# Fitting an antibody Fv to a Pseudomonas DUF2591 protein

Our target is a DUF2591 domain-containing protein from Pseudomonas, and the sequence we have may be just one domain of it. The site is largely loops, supported by short strands, and it mixes exposed backbone, nonpolar patches and acidic side chains.

Here is the target: MTDLIEVKTADLAGEALNWAVAVVAHGKVYVYPDGGLCPPEGTVSMNDDDGTLWVNSGGFHPKDQWAPSTNWAQGGPLFDEHWPTFSFAEGLVRAEVIVASGQMFSAIGPDYLVAACRAIVAARHGEPINVPKELTP

And here is our starting Fv: VH: EVQLVQSGGDLVQPGGSLRLSCAVSGFTRTSPTMTWVRQAPGRGLEWVSLINLLGEIHYADSVKGRFTISRDNSKNTLYLQMNSLRVEDTAVYYCARNVFSPRTGKLRSYWGQGTLVTVSS VL: DIQMTQSPSALSASVGDRVTITCQASQDLKSFRNWYQQKPGKAPKLLIYDTSKLQTGVPSRFSGGGSGTDFTFTISSLQPEDIATYYCHQTGEGRWTFGQGTKVELK

The predicted pose of the binder on its target:
Amino acid sequence: MTDLIEVKTADLAGEALNWAVAVVAHGKVYVYPDGGLCPPEGTVSMNDDDGTLWVNSGGFHPKDQWAPSTNWAQGGPLFDEHWPTFSFAEGLVRAEVIVASGQMFSAIGPDYLVAACRAIVAARHGEPINVPKELTP
Amino acid sequence: EVQLVQSGGDLVQPGGSLRLSCAVSGFTRTSPTMTWVRQAPGRGLEWVSLINLLGEIHYADSVKGRFTISRDNSKNTLYLQMNSLRVEDTAVYYCARNVFSPRTGKLRSYWGQGTLVTVSS
Amino acid sequence: DIQMTQSPSALSASVGDRVTITCQASQDLKSFRNWYQQKPGKAPKLLIYDTSKLQTGVPSRFSGGGSGTDFTFTISSLQPEDIATYYCHQTGEGRWTFGQGTKVELK
Repeated sequence: MTDLIEVKTADLAGEALNWAVAVVAHGKVYVYPDGGLCPPEGTVSMNDDDGTLWVNSGGFHPKDQWAPSTNWAQGGPLFDEHWPTFSFAEGLVRAEVIVASGQMFSAIGPDYLVAACRAIVAARHGEPINVPKELTP
Repeated sequence: EVQLVQSGGDLVQPGGSLRLSCAVSGFTRTSPTMTWVRQAPGRGLEWVSLINLLGEIHYADSVKGRFTISRDNSKNTLYLQMNSLRVEDTAVYYCARNVFSPRTGKLRSYWGQGTLVTVSS
Repeated sequence: DIQMTQSPSALSASVGDRVTITCQASQDLKSFRNWYQQKPGKAPKLLIYDTSKLQTGVPSRFSGGGSGTDFTFTISSLQPEDIATYYCHQTGEGRWTFGQGTKVELK
């Protein structure tokens, strides 16, 4: 059994952060190719061989690895969906997301994508989030 | 070399219990997706149970509630606990794993040698 | 319920004959469609994966095809060592599903 561990959104980085964004965007991460459900196109799967995350394209074609925290083509559209706002201090980026209730969630990171992804996970999923242990450093 | 080595097969009476083991070696990953498949004498292959890399578990309807799949990652061993055994559970039981790499597009299939379970009075 | 209906259940053919086995899934899972060969007393051996891809070391007389819920397995020229039972297989819905098998015998 892959161990899931609890991680605070402020500590999410790399593949653990990418996992968390997929959970927010799609409700779950699928197992590739042996998922319990046929993965919908555009969702994310964790590969059964090496634990890497991949975008599903409706077949068994190698596709772009899922990395919204570093890939602007994948992370950028999240700004249109969640409307983060940004402020800057001392080389760090702060992102804020306000949900329909008016509650504000914030996170910091070294760049726009990491800060925004952390804030979006905090706002849409909350604390803590369960991630596979092999995705953490 | 990847190997799946099975043990635990036996003759048991109806209503009895038995635990099958599948020792896994040669893989570089822990917690892989693993399955149990059985084959009654003279019959076709029948899927029994699966545990995936995220720990999600599925059973065939014919064994649900009686069989429990599990694994011990520290020993790299897959288990099938079989309770309330019936004559129709008599079969050779295989553990197996299919592995797919999206980087290479290749699937590999690994099977244990099979172990016989006989349920008879 | 996911079922795999395999046809025929048995066949006899001569060396050199073309053999075709068909498999129909009750549902397209958009997952792997595979073919296994099993000889008596042995574990199944994967021949074809992902509908048409040949496993390493499998002779080129074996082939696969199809799409959606229908897929096929062909031996272009039957050899004596191809006498076995063949199973279609699909993964998905958190499970493995096998056809009932096709026993191939030599005339």

Every structure and binding verdict you will meet comes from computation rather than experiment. Numbering runs sequentially along each chain. Binder residues carry VH or VL, and residues without a chain label are the target's. Each mutant is built on the running best, initially our starting design.

## The Gly36 loop and the Val31 strand

We begin with VL Glu93Tyr in CDR-L3, where the glutamate's backbone hydrogen-bonds to that of Gly36. Judged against the running best, this mutation confers no real change in predicted binding. The tyrosine only grazes Gly36, Leu37 and Cys38, while VH Leu50 comes against Asp34. These light contacts may simply offset the lost bond, and we keep the starting design.

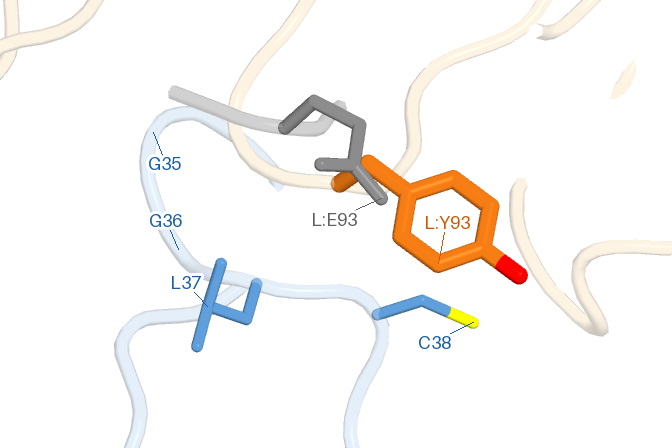
VL Glu93Tyr beside Gly36, Leu37 and Cys38, with the old side chain gray, the new one orange and target residues blue. Only one of the repeated predictions is pictured each time, with dashes for its possible hydrogen bonds; the text counts only contacts that most of the models share.

Now take VH Leu53Tyr, Asn98Tyr and Phe100Ser together. VH Leu53, in CDR-H2, bonds to Thr2 through its backbone and rests on Val31, Met46 and Asp48. In CDR-H3, VH Asn98 brushes Asp48, while VH Phe100 covers Tyr32 and Pro33 and bonds to Asn47. Compared with the running best, this mutant shows a large loss of predicted affinity. VH Tyr53 bonds to Glu134 but gives up the backbone pairing with Thr2, VH Tyr98 skims Pro33, and VH Ser100 leaves Tyr32. Lost aromatic packing is a plausible cost, though we cannot apportion blame.

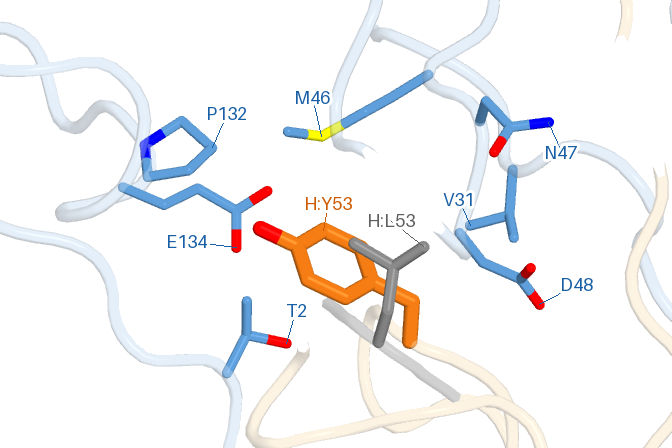
VH Leu53Tyr among Thr2, Val31, Met46, Asp48 and Glu134.

Next door is VH Asn52Tyr, replacing an asparagine that lies against Val31. The computed binding verdict: much worsened. The tyrosine touches Gly35 and bonds to its backbone, but CDR-L3 loses its hydrogen bonds to Gly36 and Asp34. The bulky ring probably disturbs how this target loop sits against VL.

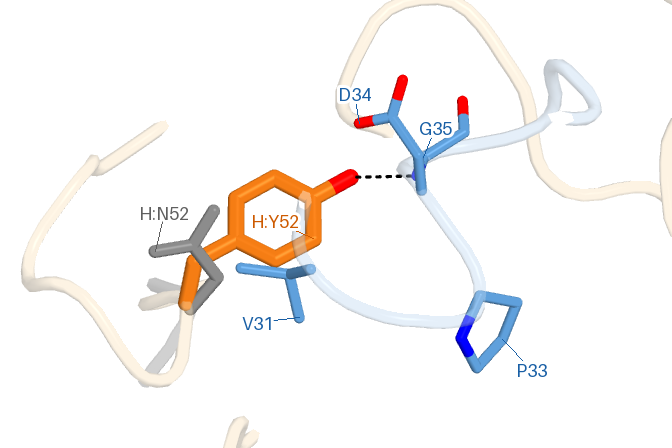
VH Asn52Tyr near Val31, Asp34 and Gly35.

VH Leu54Met changes a leucine nestled against Trp19 and Val31. My read of the prediction: probably a loss in affinity. Methionine keeps both partners, while farther off VH Arg103 loses contact with Trp54. A flexible, unbranched chain may fill this nonpolar patch less snugly.

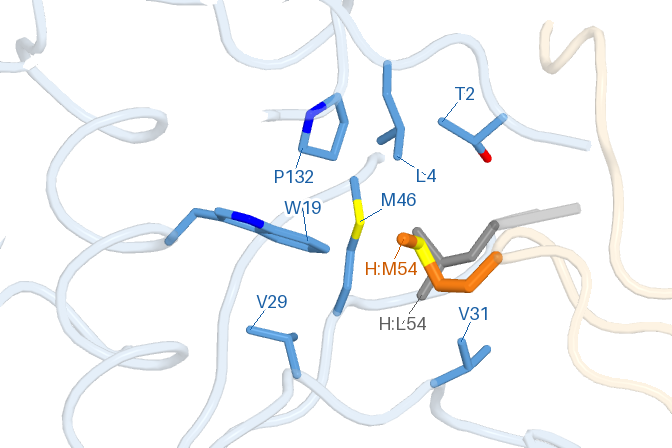
VH Leu54Met beside Trp19 and Val31.

The same leucine changes in VH Leu54Gln, accompanied by VH Pro102Ser and VL Thr91Ser. The proline sits against Asn47 and Trp54, and the threonine just reaches Asp34. Against the running best, the trio confers sharply diminished binding in the model. The glutamine leaves Trp19 and bonds to the Val29 backbone, VH Ser102 bonds to Asn47, and VL Ser91 grazes Gly35 and Gly36. CDR-L3's backbone bonds to Gly36 disappear. The new polar contacts apparently cannot repay what is lost.

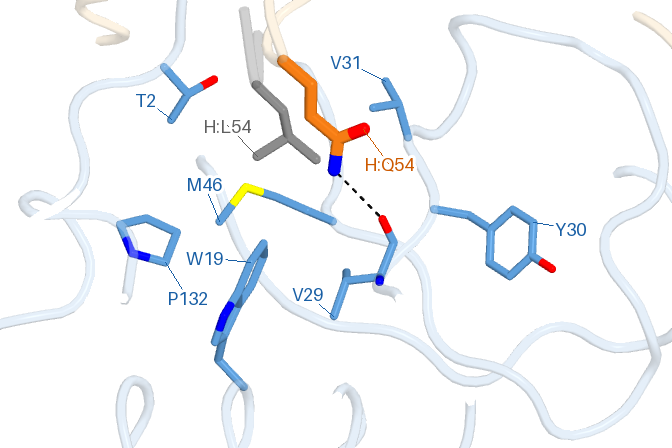
VH Leu54Gln with Trp19, Val29 and Val31.

What about VH Leu54Gln alone, again replacing the leucine on Trp19 and Val31? Relative to the running best, this mutant shows a steep drop in predicted affinity. The model cannot place it reliably, so I won't interpret its contacts. This mutation suffices for a large penalty, presumably because a polar amide suits a nonpolar patch poorly.

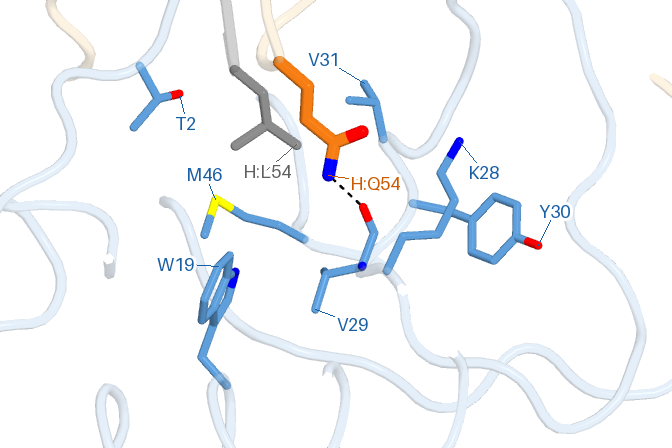
VH Leu54Gln in the neighborhood of Trp19, Lys28 and Val31.

## The Phe60 loop and the aspartates

Over in CDR-L1, VL Ser31Gly removes a small side chain that touches Phe60. The predicted binding verdict: steady. Glycine makes no lasting contact, which suggests that the serine contributes little in this pose. The running best stays.

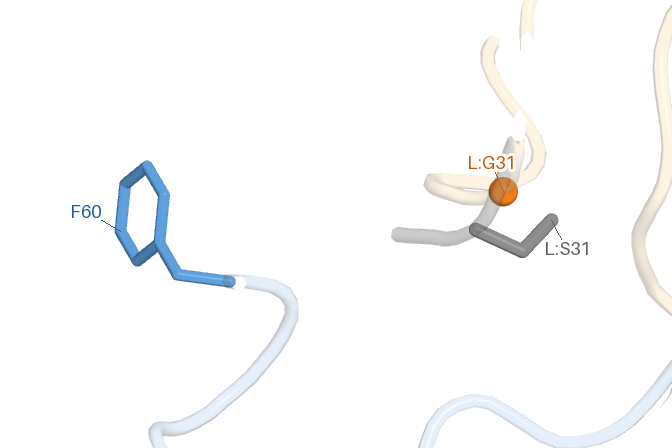
VL Ser31Gly next to Phe60.

VH Arg97Lys alters a CDR-H3 arginine that forms a salt bridge with Asp48 and also hydrogen-bonds to its backbone. Here's my read: the model points to a loss in affinity. Lysine keeps the salt bridge but not the backbone bond, and new contacts from VH Arg29 to Glu134 and VH Arg71 to Asp3 don't compensate. Arginine's broad guanidinium group likely matters because it can engage side chain and backbone together.

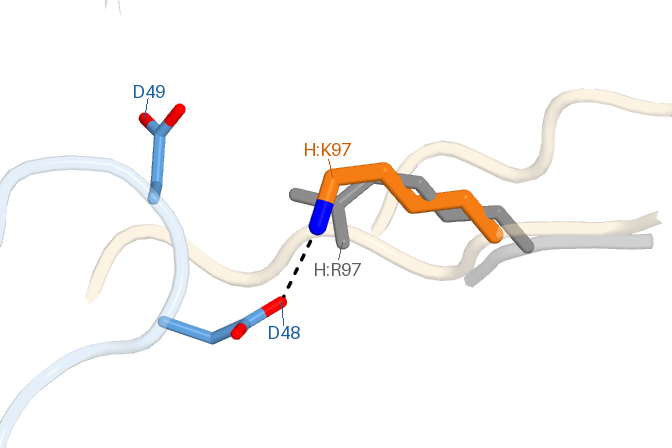
VH Arg97Lys beside Asp48 and Asp49.

Now we combine VH Leu107Lys, VL Glu93Tyr and VL Arg95Pro. Of the old residues, only the glutamate holds the target, through its backbone bond to Gly36. Judged against the running best, the combination confers improved predicted binding, and we carry all three mutations forward.

VL Tyr93 now keeps that bond and leans on Cys38, VL Pro95 brushes Gly35, and VH Lys107 makes no stable contact. Elsewhere, VH Phe100 gains His61, VH Asn52 bonds to Asp34 as VL Trp96 lets go, and VL Phe32 leaves Pro33. The tyrosine alone was neutral, so the gain seems to need one or both companions. Proline might stiffen CDR-L3 helpfully, but no mutant isolates it.

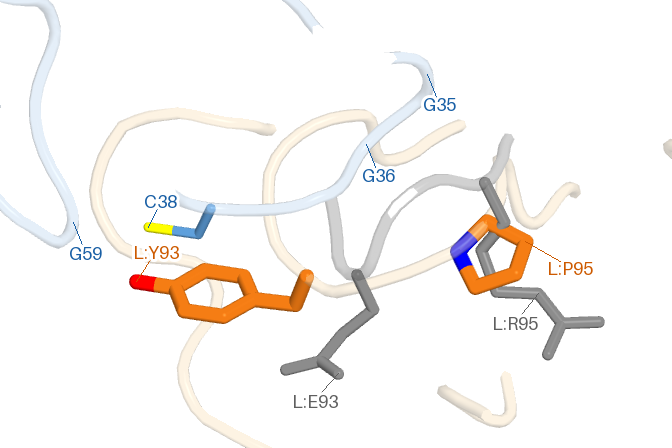
VL Glu93Tyr and VL Arg95Pro near Gly35, Gly36 and Cys38, with the old binder laid onto the new pose.

On this background come VH Arg29Gly, VL Lys30Ala and VL Ser31Tyr. Here the arginine, in CDR-H1, bonds to the Asp48 backbone and pairs with Glu134. The lysine lies along Gly59 and Phe60, and the serine hydrogen-bonds to the Gly59 backbone. In comparison to the running best, the mutant shows a loss of modelled affinity. The glycine loses its hold, the alanine hardly reaches Gly59, and the tyrosine meets Phe60 without the serine's bonds. Weakened attachment on either chain could be responsible.

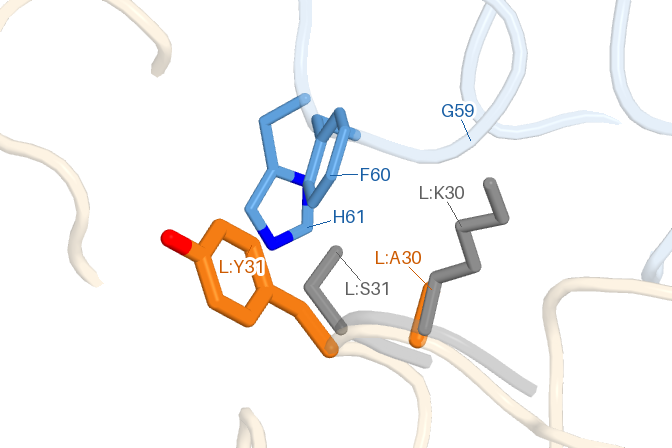
VL Ser31Tyr and VL Lys30Ala facing Gly59, Phe60 and His61.

VH Val99Ile adds a carbon to a CDR-H3 side chain resting against Asp49. The computed binding verdict: improved, so this becomes the running best. Isoleucine has the same partner and gains no other. It probably fills the space a little more fully while retaining valine's branched shape.

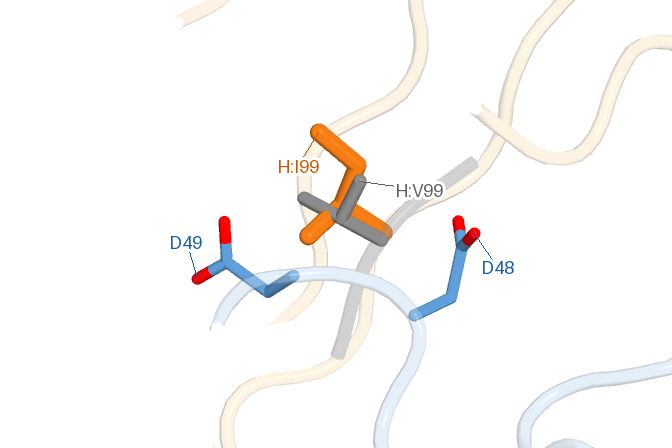
VH Val99Ile beside Asp48 and Asp49.

## Around CDR-H1, CDR-H2 and their neighbors

VH His58Tyr changes a CDR-H2 ring that sits on Gly36. My read of the prediction: probably a gain in affinity, and we keep it. Tyrosine covers Leu37 as well as Gly36, although VH Ser31 loses Met1 and VL Asp50 loses His61. The longer aromatic side chain plausibly buries more of this loop's nonpolar surface.

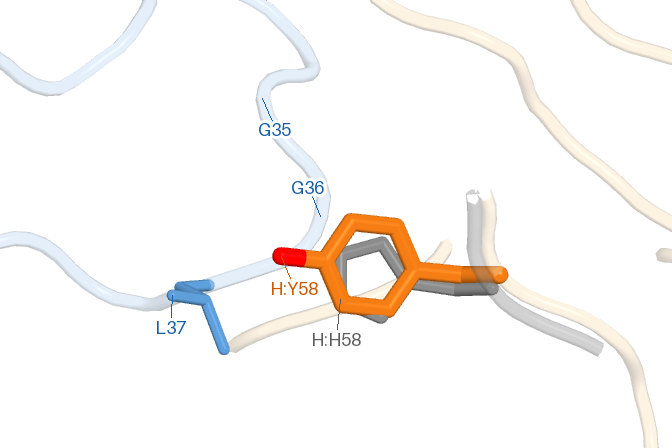
VH His58Tyr against Gly35, Gly36 and Leu37.

With VH Ser31Ala, we remove the hydroxyl from a CDR-H1 residue touching Thr2. Against the running best, this confers essentially unchanged binding in the model. Alanine touches both Met1 and Thr2, VL Asp50 regains His61, and VL Thr91 bonds to Asp34. The hydroxyl looks dispensable, but with no clear gain we retain serine.

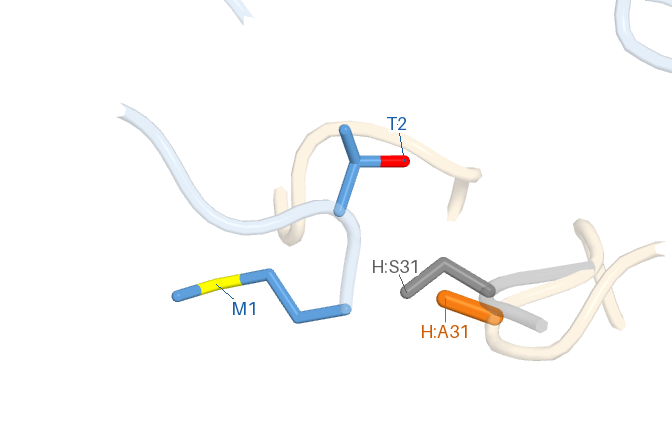
VH Ser31Ala beside Met1 and Thr2.

Its neighbor changes in VH Thr30Ser, where the threonine has no persistent target contact. Compared with the running best, this mutant shows lower predicted affinity. Serine makes no such contact either, but VH Asn52 shifts from Gly35 to Asp34, VH Thr33 loses Asp34, and VH Glu56 ends up near that like-charged aspartate. Local contacts don't explain the result; perhaps threonine helps shape the loop.

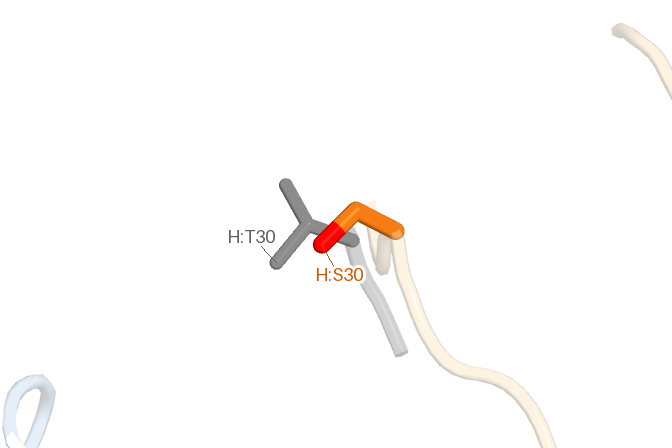
VH Thr30Ser, with no target residue close enough to be drawn.

Consider VH Arg97Tyr with VL Lys30Ser and VL Ser31Gln. The arginine grips Asp48, while the two VL residues lie on the Gly59 and Phe60 loop, the serine bonding to its backbone. The predicted binding verdict: worsened. None of the replacements keeps a stable contact, and bonds from VH Leu53 to Thr2 and VL Trp96 to Asp34 also suffer. That fits the earlier lysine result at VH 97, though the VL mutations may share the cost.

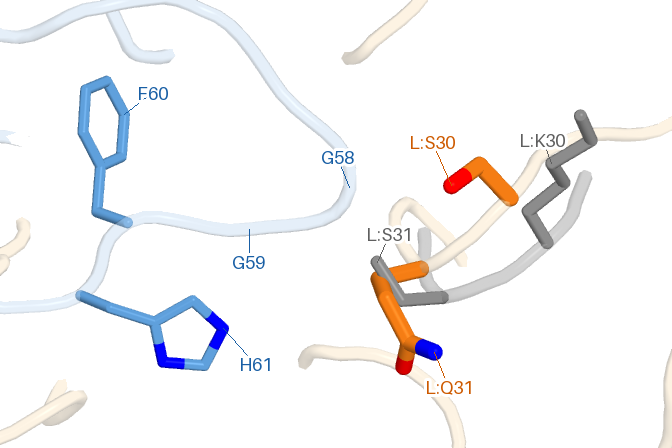
VL Ser31Gln and VL Lys30Ser opposite Gly59, Phe60 and His61.

VH Asn52Ser shortens an asparagine that by now touches Val31 and Gly35 and bonds to the Gly35 backbone. My read from the model: probably a loss in affinity. Serine keeps Val31 but no longer reaches Gly35. Since tyrosine also fared poorly on the starting design, this position seems to prefer a medium-sized polar side chain.

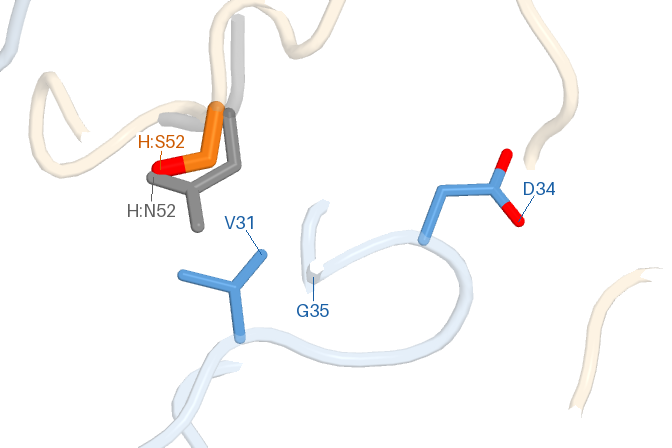
VH Asn52Ser near Val31, Asp34 and Gly35.

VH Leu53Ile moves the branch point of the leucine that bonds to Thr2 and rests on Val31, Met46 and Asp48. Judged against the running best, it confers diminished predicted binding. Isoleucine preserves all those contacts, yet VH Asn52 loses Gly35 and VH Thr33 loses Asp34. Branching nearer the backbone may nudge the neighbors out of position.

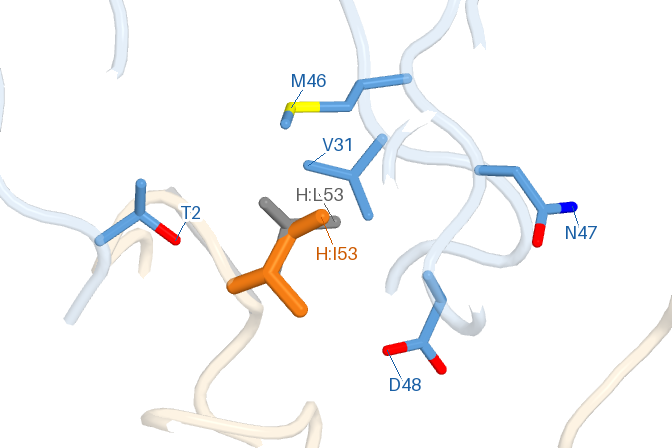
VH Leu53Ile among Thr2, Val31, Met46 and Asp48.

## What this target wants

The best design overall carries VH His58Tyr, Val99Ile and Leu107Lys, plus VL Glu93Tyr and Arg95Pro. Its modelled interface is confident, and it is predicted to bind far better than the start.

Its sequence is: VH: EVQLVQSGGDLVQPGGSLRLSCAVSGFTRTSPTMTWVRQAPGRGLEWVSLINLLGEIYYADSVKGRFTISRDNSKNTLYLQMNSLRVEDTAVYYCARNIFSPRTGKKRSYWGQGTLVTVSS VL: DIQMTQSPSALSASVGDRVTITCQASQDLKSFRNWYQQKPGKAPKLLIYDTSKLQTGVPSRFSGGGSGTDFTFTISSLQPEDIATYYCHQTGYGPWTFGQGTKVELK

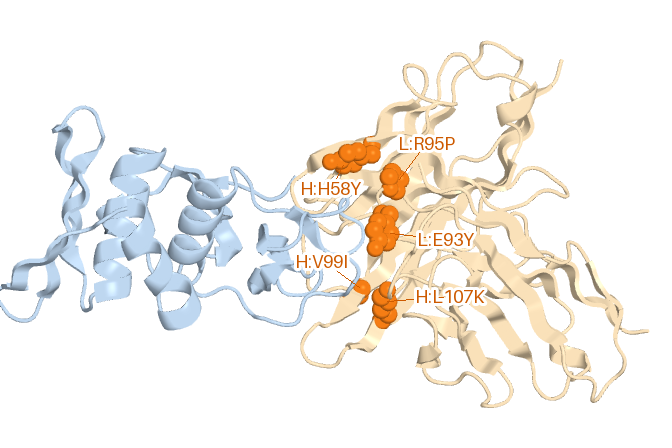
The whole final complex, with the target pale blue, the binder pale orange and side chains that differ from the start as orange spheres.

At the acidic stretch from Asp48 to Asp50, the predictions favor arginine at VH 97 and isoleucine at VH 99. VH Thr33 and VH Arg29 also hold Asp48, and VH Arg103 pairs with Asp50, although their contributions are never isolated. The same caution applies to VH Phe100 and VH Pro102, which cover Tyr32 and Trp54 respectively.

Around Trp19, Val31 and Met46, they favor leucines at VH 53 and 54. Along Gly35 to Cys38, they favor asparagine at VH 52 and tyrosine at VH 58, with VL Tyr93, VL Pro95 and VH Lys107 supported only as a set. VL Lys30 and VL Ser31 line the Phe60 loop, and both mutants that replace them, alongside a VH arginine, fare worse.

The predictions argue most strongly against a polar amide at VH 54 or a bulky ring at VH 52. They also discourage stripping away the arginines at Asp48, and assuming that a conservative swap is harmless, even at VH Thr30, away from the target. Above all, they favor modest extensions of existing packing that leave the neighboring loops seated.